Biochemist: The target is a CobB/CobQ-like glutamine amidotransferase domain-containing protein from Actinomycetes.

Target sequence: MTSPFIIARLLPTMLGSNGSAAGAEILGATLRHMGHEVSIVDIHRPADVVRTVDCVSVGSGSGSSIGPAATELMGLVSALRSWQDQGAWFFAVGTGWDLLGHHVVTATGDLTPGVGVFPSSADHRSGRFSGEVSGLDYKSRDCAGYINQVGSSTLDEGVQALWSIDKASREHSVAEGLISGTLMATRLGGPALSLNPHWVDDIVGGMLAARGLVPAVTDFHERVADLAARARGAITARLGVSR

Starting binder: MTFEEFIDALAKKKLFELELLVFDYLIFNDDTTVDTELTEENFEEVIEKVREQEGEDATEIVRKIYNELK

Here is the predicted structure of the unmutated complex.
């Protein structure tokens, strides 16, 4: 009997806006349908920390959550570094991504230090973008979703964006998100992983490989892929993007 | 109406966050596809998902649209 896979969900009350904390659920469900035991552990404070995890998931919060969330995440720096050193995956969305990076320049121009797990810096002065988007990811796979978030990120030199948003009007494509080793981040809202299950495959595949295991194709996996492809197809049709 | 028709109606009203929550309901409900008819029972399950993620005000929007279309 193998020990359960453990997914740490960071600060789900502060950083769970607009369904952004849902990533842990689809990762867990995918592993369970392969026959693995999965434990999702909510981490609010240092006392909640467990020694090892397979994946860390963190969502997005409001602008008013930045200060309090930054304080709590700084109390978790030792755990975050240990999990990263152990090879845990990190999936981070929006504000959670920002606070795990180098820093956030807030809307008023103040600087909030980040934990420094992600090789990126955030700037919230760039305003809000709201809309459906589609494009190709870092492995040239179709992706789509909805963004309703403030700010933008600058990646450190040589760090790869997770995907590229197709030209929405008459401009060039826009790089979005981050993929670096076991680190994945995006500003896509809602159930971003459920809509793009090949990213679930990347994370789950990595978690399994770290234990010397191989993924199984399951009915759940095939059903999610089919539903997601239809949902992404509807988004691209509304955007007028041929695929 | 089917889930696909309801999702499309939400999208046409630019309620994209709600559209994606209905999609996420389909993911975690093995008995349901985009071609499944909304019933009073499965619609209330959708409402619980919306309440959990977006709160009571969002559920009233979703109910209003459902009632207009059924």
């Amino acid at each position: 009997m193998t020990s359960p896979f453990i997914i740490a969900r960071l600060l789900p009350t502060m950083l769970g806006s607009n369904g952004s904390a849902a990533g842990a659920e689809i990762l867990g469900a995918t592993l369970r349908h392969m026959g693995h035991e999965v434990s999702i552990v909510d981490i609010h404070r240092p006392a909640d920390v467990v020694r090892t995890v397979d994946c860390v998931s963190v969502g997005s919060g409001s602008g008013s959550s930045i200060g309090p969330a930054a304080t709590e995440l700084m109390g978790l720096v030792s755990a975050l570094r240990s999990w990263q050193d152990q090879g845990a995956w990190f999936f981070a969305v929006g504000t959670g991504w920002d606070l795990l990076g180098h820093h956030v320049v807030t809307a008023t121009g103040d600087l909030t230090p980040g934990v420094g797990v992600f090789p990126s810096s955030a700037d919230h002065r760039s305003g809000r973008f709201s809309g459906e988007v589609s494009g190709l990811d870092y492995k040239s796979r179709d992706c789509a979703g909805y963004i309703n978030q403030v700010g933008s990120s600058t990646l450190d030199e040589g760090v790869q964006a997770l995907w590229s948003i197709d030209k929405a009007s008459r401009e060039h494509s826009v790089a979005e998100g981050l993929i670096s080793g076991t680190l994945m981040a995006t500003r896509l809202g809602g159930p971003a992983l459920s809509l793009n299950p090949h990213w679930v495959d990347d994370i789950v595949g990595g978690m399994l490989a770290a234990r010397g295991l191989v993924p199984a194709v399951t009915d759940f996996h095939e059903r999610v892929a089919d539903l997601a492809a239809r949902a992404r197809g509807a988004i691209t049709a509304r955007l007028g993007v041929s695929r | 109406m089917t889930f696909e028709e309801f999702i499309d109606a939400l999208a046409k009203k630019k309620l994209f966050e709600l559209e994606l929550l209905v999609f996420d309901y389909l993911i975690f409900n093995d008995d349901t596809t985009v071609d499944t008819e909304l019933t009073e029972e499965n619609f209330e399950e959708v409402i619980e998902k919306v309440r959990e993620q977006e709160g009571e005000d969002a559920t009233e929007i979703v109910r209003k649209i459902y009632n207009e279309l059924k």

Structural biologist: Every structure and outcome here is a model's prediction, not a laboratory measurement.

Biochemist: What happens with the binder swaps E17H, F23T and Q53L together?

Structural biologist: Predicted binding is reduced, so the starting binder remains the working design. In its second helix, E17 hydrogen-bonds to target N18, and F23 rests against target S194, L195, L227, A228 and A231. Q53, in the third helix, only grazes target G19. The variant cannot be placed reliably. Losing a large aromatic ring may matter, but the three effects cannot be separated.

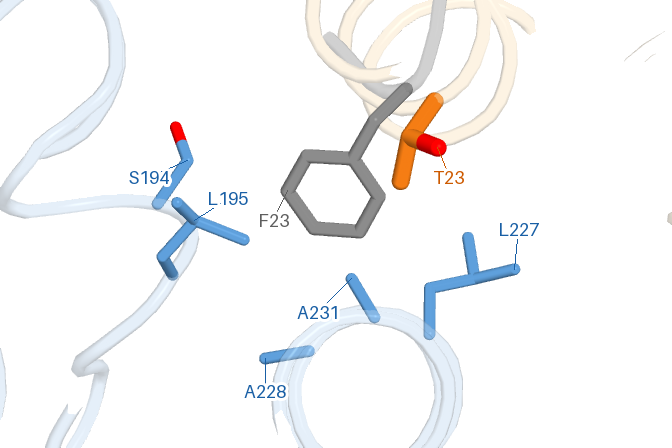
F23T, with the old side chain in gray, the new in orange, and target S194, L195, L227, A228 and A231 in blue. In every panel, a dashed line is a polar contact in that particular model; the text goes by what most predictions agree on, which may be fewer bonds.

Biochemist: And T32A, in the loop after the second helix?

Structural biologist: Predicted binding is essentially unchanged, and T32 stays. Threonine and alanine both just brush target R223, so the hydroxyl seems to contribute little.

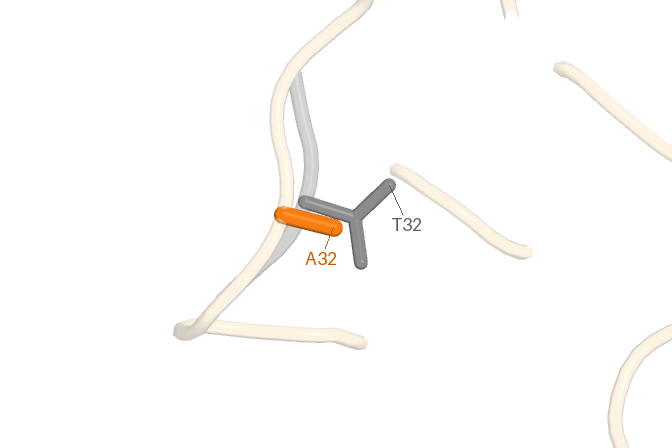
The T32A swap, with no target residue near enough to draw.

Biochemist: What about A11G, L20Y and T33D?

Structural biologist: Predicted affinity is much higher, and this becomes the working design. Binder L20 lay against target P191 and L195. Tyrosine keeps both, reaches target Y146 and I235, and hydrogen-bonds to target E132. A ring tipped with a hydroxyl suits a greasy site with an acid at its edge. In the first helix, G11 largely lets go of target R238, while loop residue D33 hardly meets the target. Binder F23 also shifts toward target R230. Tyrosine is a plausible cause of the gain, though it is not isolated.

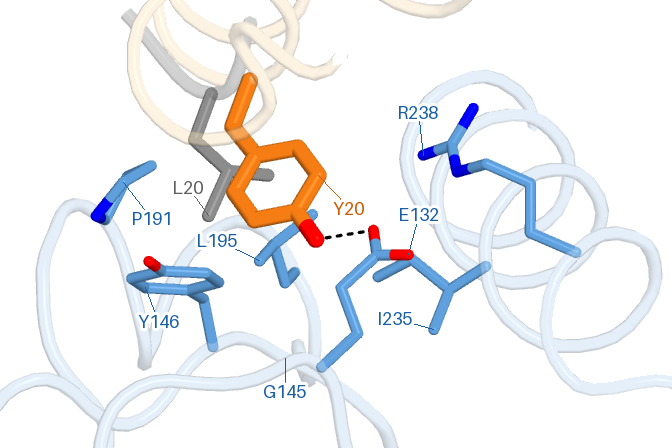
L20Y among target E132, G145, Y146, P191, L195, I235 and R238.

Biochemist: How does D30E fare in the binder's loop?

Structural biologist: It is computed to be favorable and is carried forward. The aspartate leaned on target R223, whereas the glutamate hydrogen-bonds to target H33. One extra methylene probably brings the carboxylate within reach of the histidine.

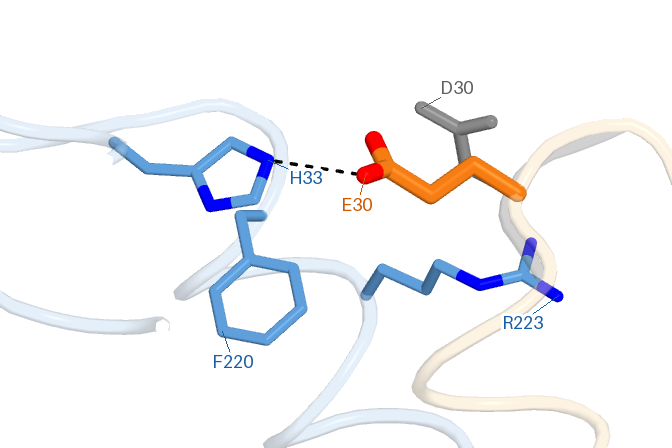
D30E beside target H33, F220 and R223.

Biochemist: Suppose the second helix takes F16L and F28M.

Structural biologist: The pair is expected to reduce affinity sharply, so both phenylalanines stay. Binder F16 spans target E132, Y146 and R238, and leucine misses the arginine. Binder F28 covers target E25, I26 and A29, and methionine misses the alanine. Broad, flat rings may cover these surfaces better, though either swap could account for most of the loss.

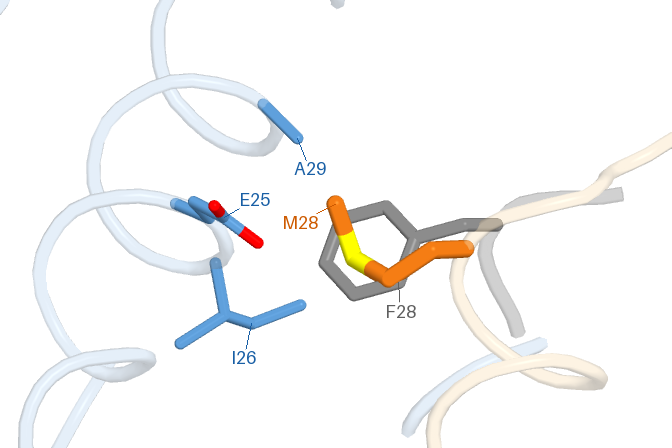
F28M next to target E25, I26 and A29.

Biochemist: What does E17I do?

Structural biologist: Predicted binding is improved, and I17 joins the working design. By this stage binder E17 only lies against target Y146, without its early hydrogen bond. Isoleucine keeps that contact and adds G189 and G190 in a target loop, while binder L21 settles onto target P191. Glycines leave the backbone accessible, and a nonpolar side chain can probably cover it without the cost of burying a charge.

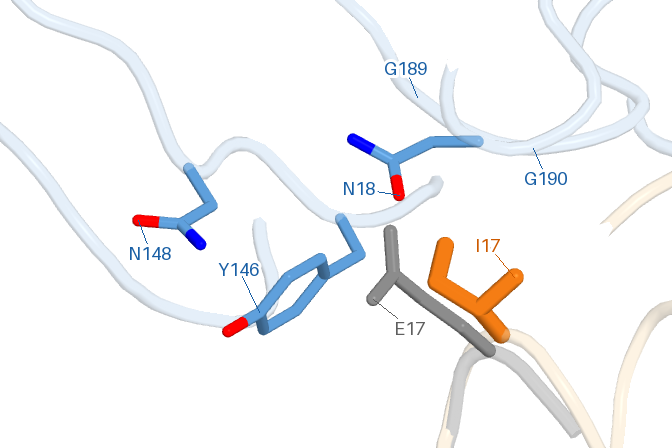
E17I with target N18, Y146, N148, G189 and G190.

Biochemist: And F23Y, in the same helix?

Structural biologist: Predicted affinity is about the same, so F23 remains. Either ring sits against R230 and A231 on a target helix, and the added hydroxyl finds no evident partner.

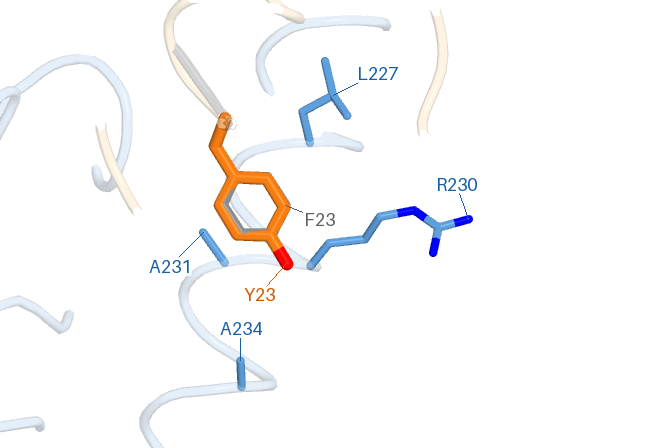
F23Y near target L227, R230, A231 and A234.

Biochemist: What comes of the loop swaps E30K and V34M?

Structural biologist: That variant is far inferior by the score and is set aside. Lysine loses the hydrogen bond to target H33 and puts a positive charge near target R223, which could be repulsive. Methionine keeps valine's contact with target R230 and adds A231. Elsewhere, binder D8 gains a salt bridge to target R238, but binder F16 leaves that arginine and binder I17 leaves the glycines. Neither swap can be blamed individually.

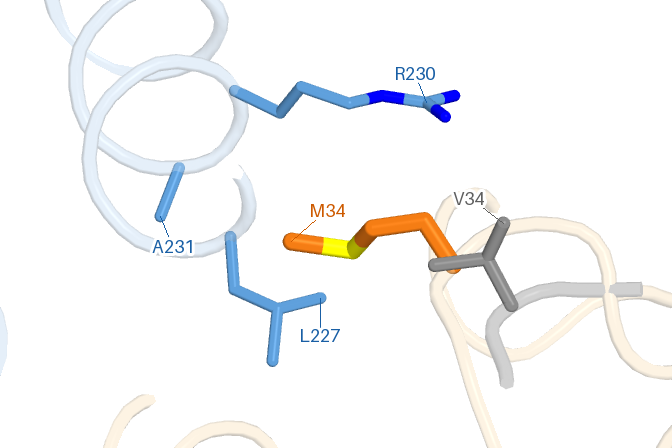
V34M alongside target L227, R230 and A231.

Biochemist: How about E19Y with T32Y?

Structural biologist: Predicted binding is greatly reduced, and neither is kept. Binder E19, in the second helix, forms a salt bridge with target R238 despite lying near the like-charged target E132. Tyrosine gives up that bridge and only skims the surface, while binder F16 and I17 slip as they did before. Binder position 32 now hydrogen-bonds to target R223 through its backbone, with either side chain. That makes the lost bridge the likelier culprit, though this is an inference.

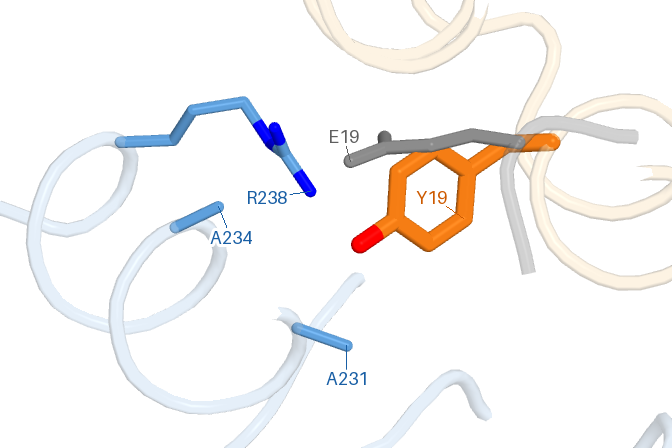
E19Y facing target A231, A234 and R238.

Biochemist: What does T32A do on the present working design?

Structural biologist: Again predicted binding is effectively unchanged, and threonine stays. Alanine preserves the backbone hydrogen bond to target R223. Binder E30 loses its contact with that arginine at no apparent cost.

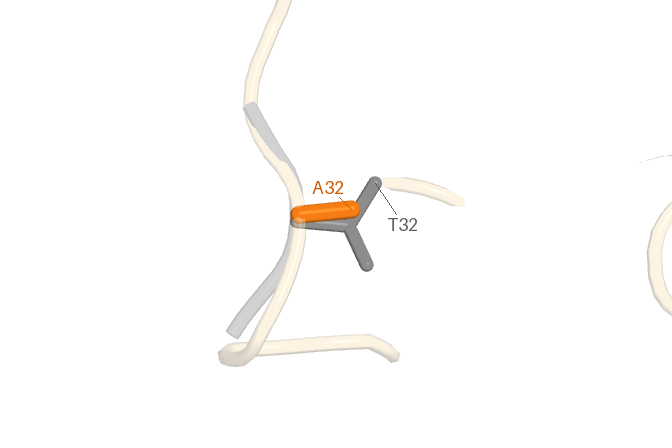
T32A on the updated binder, with no target residue within drawing range.

Biochemist: Next, N29F in the loop and E54N in the third helix?

Structural biologist: Together they are computed to be strongly unfavorable, so both are dropped. Binder position 29 keeps its backbone hydrogen bond to target R223. Position 54 still touches target N18, but its hydrogen bond moves from the backbone of target G19 to that of N18. Binder L26 loses contact with target L227, while binder F23 gains it. These modest shifts don't explain so large a loss.

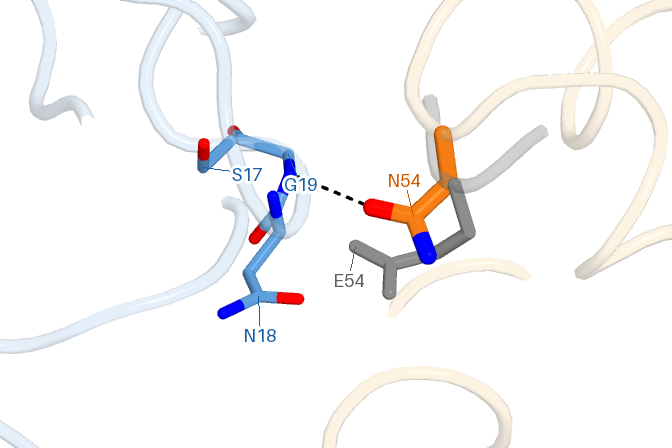
E54N by target S17, N18 and G19.

Biochemist: What about E30W?

Structural biologist: Predicted affinity is lower, and the working design keeps E30. Tryptophan lies against target H33, D219, F220 and R223, but the hydrogen bond to H33 is gone. Covering more surface apparently does not make up for a well-placed polar group here.

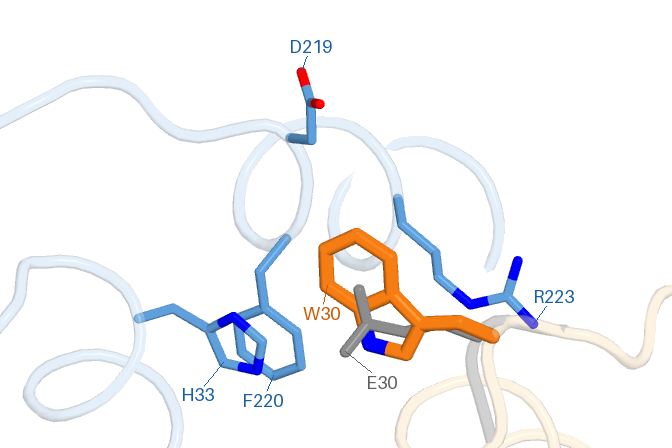
E30W against target H33, D219, F220 and R223.

Biochemist: And an acid in that loop, T32D?

Structural biologist: It is computed to be neutral and is not adopted. The backbone hydrogen bond to target R223 persists, and the nearby positive charge offers aspartate no evident benefit. As with alanine, binder E30 comes away from R223.

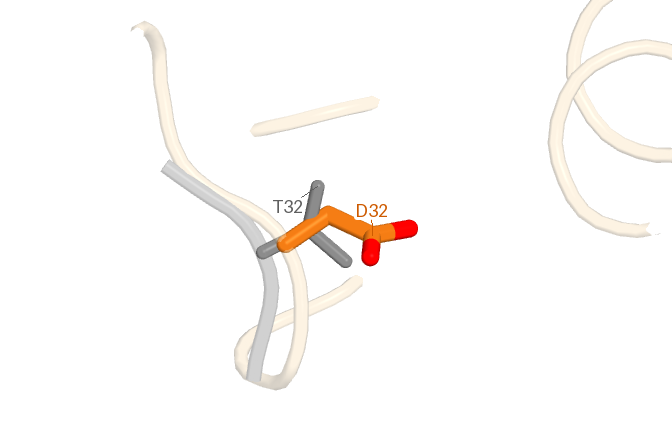
The T32D swap, with no target residue close enough to appear.

Biochemist: What happens with E4N, in the first helix?

Structural biologist: Predicted binding is about unchanged, so E4 stays. It formed a salt bridge with target R230 in the starting binder but now scarcely reaches it. Asparagine makes no lasting contact, so there seems to have been little left to lose.

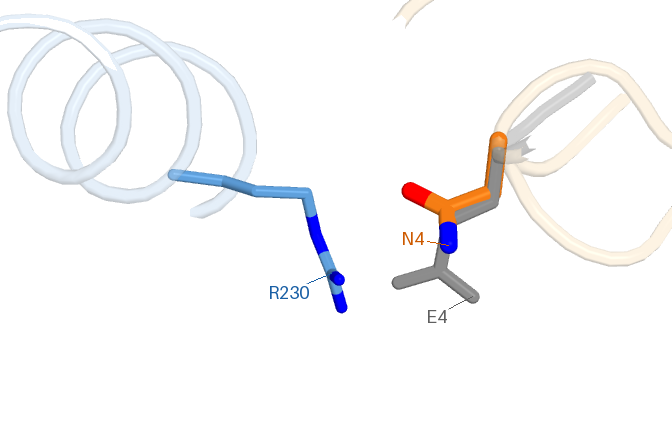
E4N and target R230.

Biochemist: And F23Y combined with E54M?

Structural biologist: This pair is expected to enhance affinity, and both swaps enter the working design. Binder Y23 rests on target R230 and A231, just as phenylalanine did. Methionine keeps the contact with target N18 but gives up the hydrogen bond to the G19 backbone. Since F23Y alone was neutral on the same design, the gain probably comes from E54M or from the combination. Removing a charge beside that target loop might help, but the contacts offer no clear explanation.

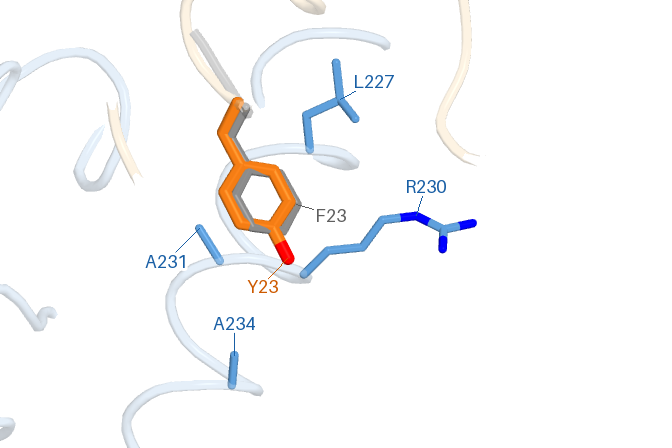
F23Y, from the paired variant, with target L227, R230, A231 and A234.

Biochemist: What about E19S, L26Q and F28K?

Structural biologist: Predicted affinity is far lower, and the variant is discarded. No reliable binding arrangement emerges, so only the old contacts can guide us. Serine cannot make the salt bridge to target R238, glutamine replaces a leucine resting on target L227, and lysine puts a charge where a ring covered target I26 and A29. Any of these could hurt.

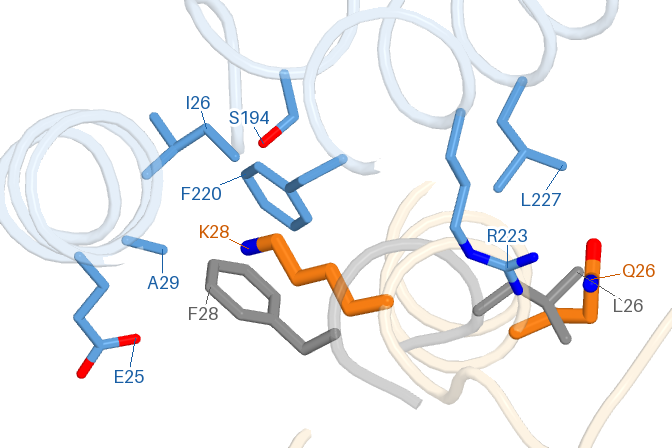
F28K and L26Q laid onto the earlier design's pose, with target E25, I26, A29, S194, F220, R223 and L227.

Biochemist: And I17A, Y20W and L21W?

Structural biologist: By the score this variant is markedly inferior, so the working design stands. Alanine loses the contacts isoleucine made with target Y146, G189 and G190. Binder W20 covers the same residues as tyrosine but lacks the hydrogen bond to target E132. Binder W21 spreads beyond target P191 to G19, A22 and G190. The added bulk seemingly fails to offset the losses, or may itself fit poorly.

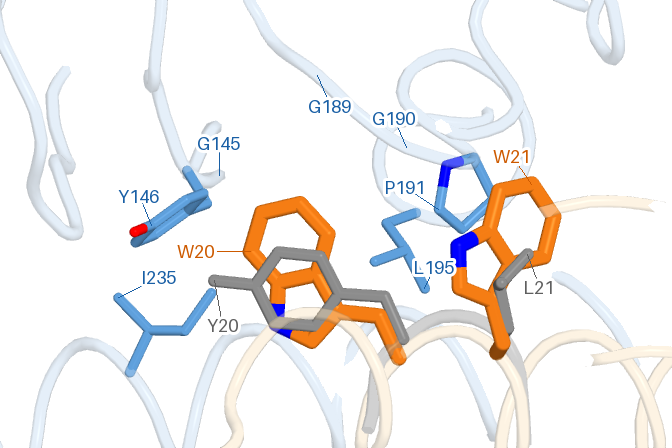
Y20W and L21W amid target G145, Y146, G189, G190, P191, L195 and I235.

Biochemist: Which design is best overall?

Structural biologist: The one carrying A11G, E17I, L20Y, F23Y, D30E, T33D and E54M. Its predicted affinity is far higher than the starting binder's, and its interface is modelled with confidence.

Final binder: MTFEEFIDALGKKKLFILEYLVYDYLIFNEDTDVDTELTEENFEEVIEKVREQMGEDATEIVRKIYNELK

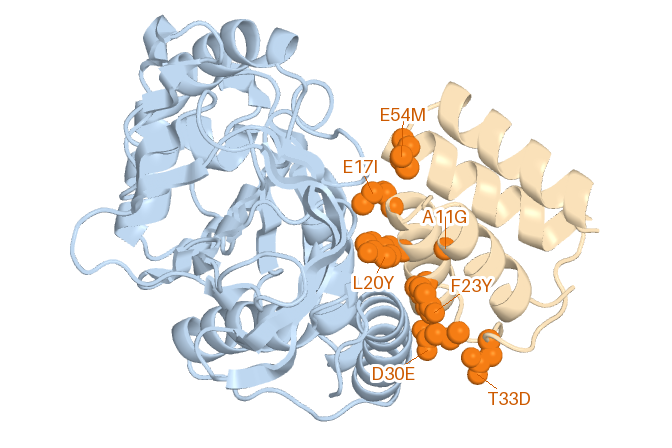
The final complex, with the target pale blue, the binder pale orange and the side chains that differ from the start as orange spheres.

Biochemist: So what does this target want from a binder?

Structural biologist: The predictions favor a largely nonpolar face on the binder's second helix, with a few well-placed polar groups. Position 17 suits isoleucine against target Y146, G189 and G190, and position 23 takes phenylalanine or tyrosine against target R230 and A231. The best design also has rings at 16 and 28, aliphatic side chains at 21, 26 and 27, tyrosine at 20 bonding to target E132, and glutamate at 19 pairing with target R238. Those choices rest on modelled contacts or combined swaps, so they are less certain.

Beyond that helix, the predictions favor glutamate at binder position 30, reaching target H33, and probably methionine at 54, against target N18. Binder residues 26, 29 and 32 hold target R223 through their backbones, and positions 4 and 32 tolerate some change. The predictions argue against tryptophan at 30 and, more tentatively, against shrinking the nonpolar anchors, putting charge at 28, or trading the polar interactions at 19 and 20 for bulk.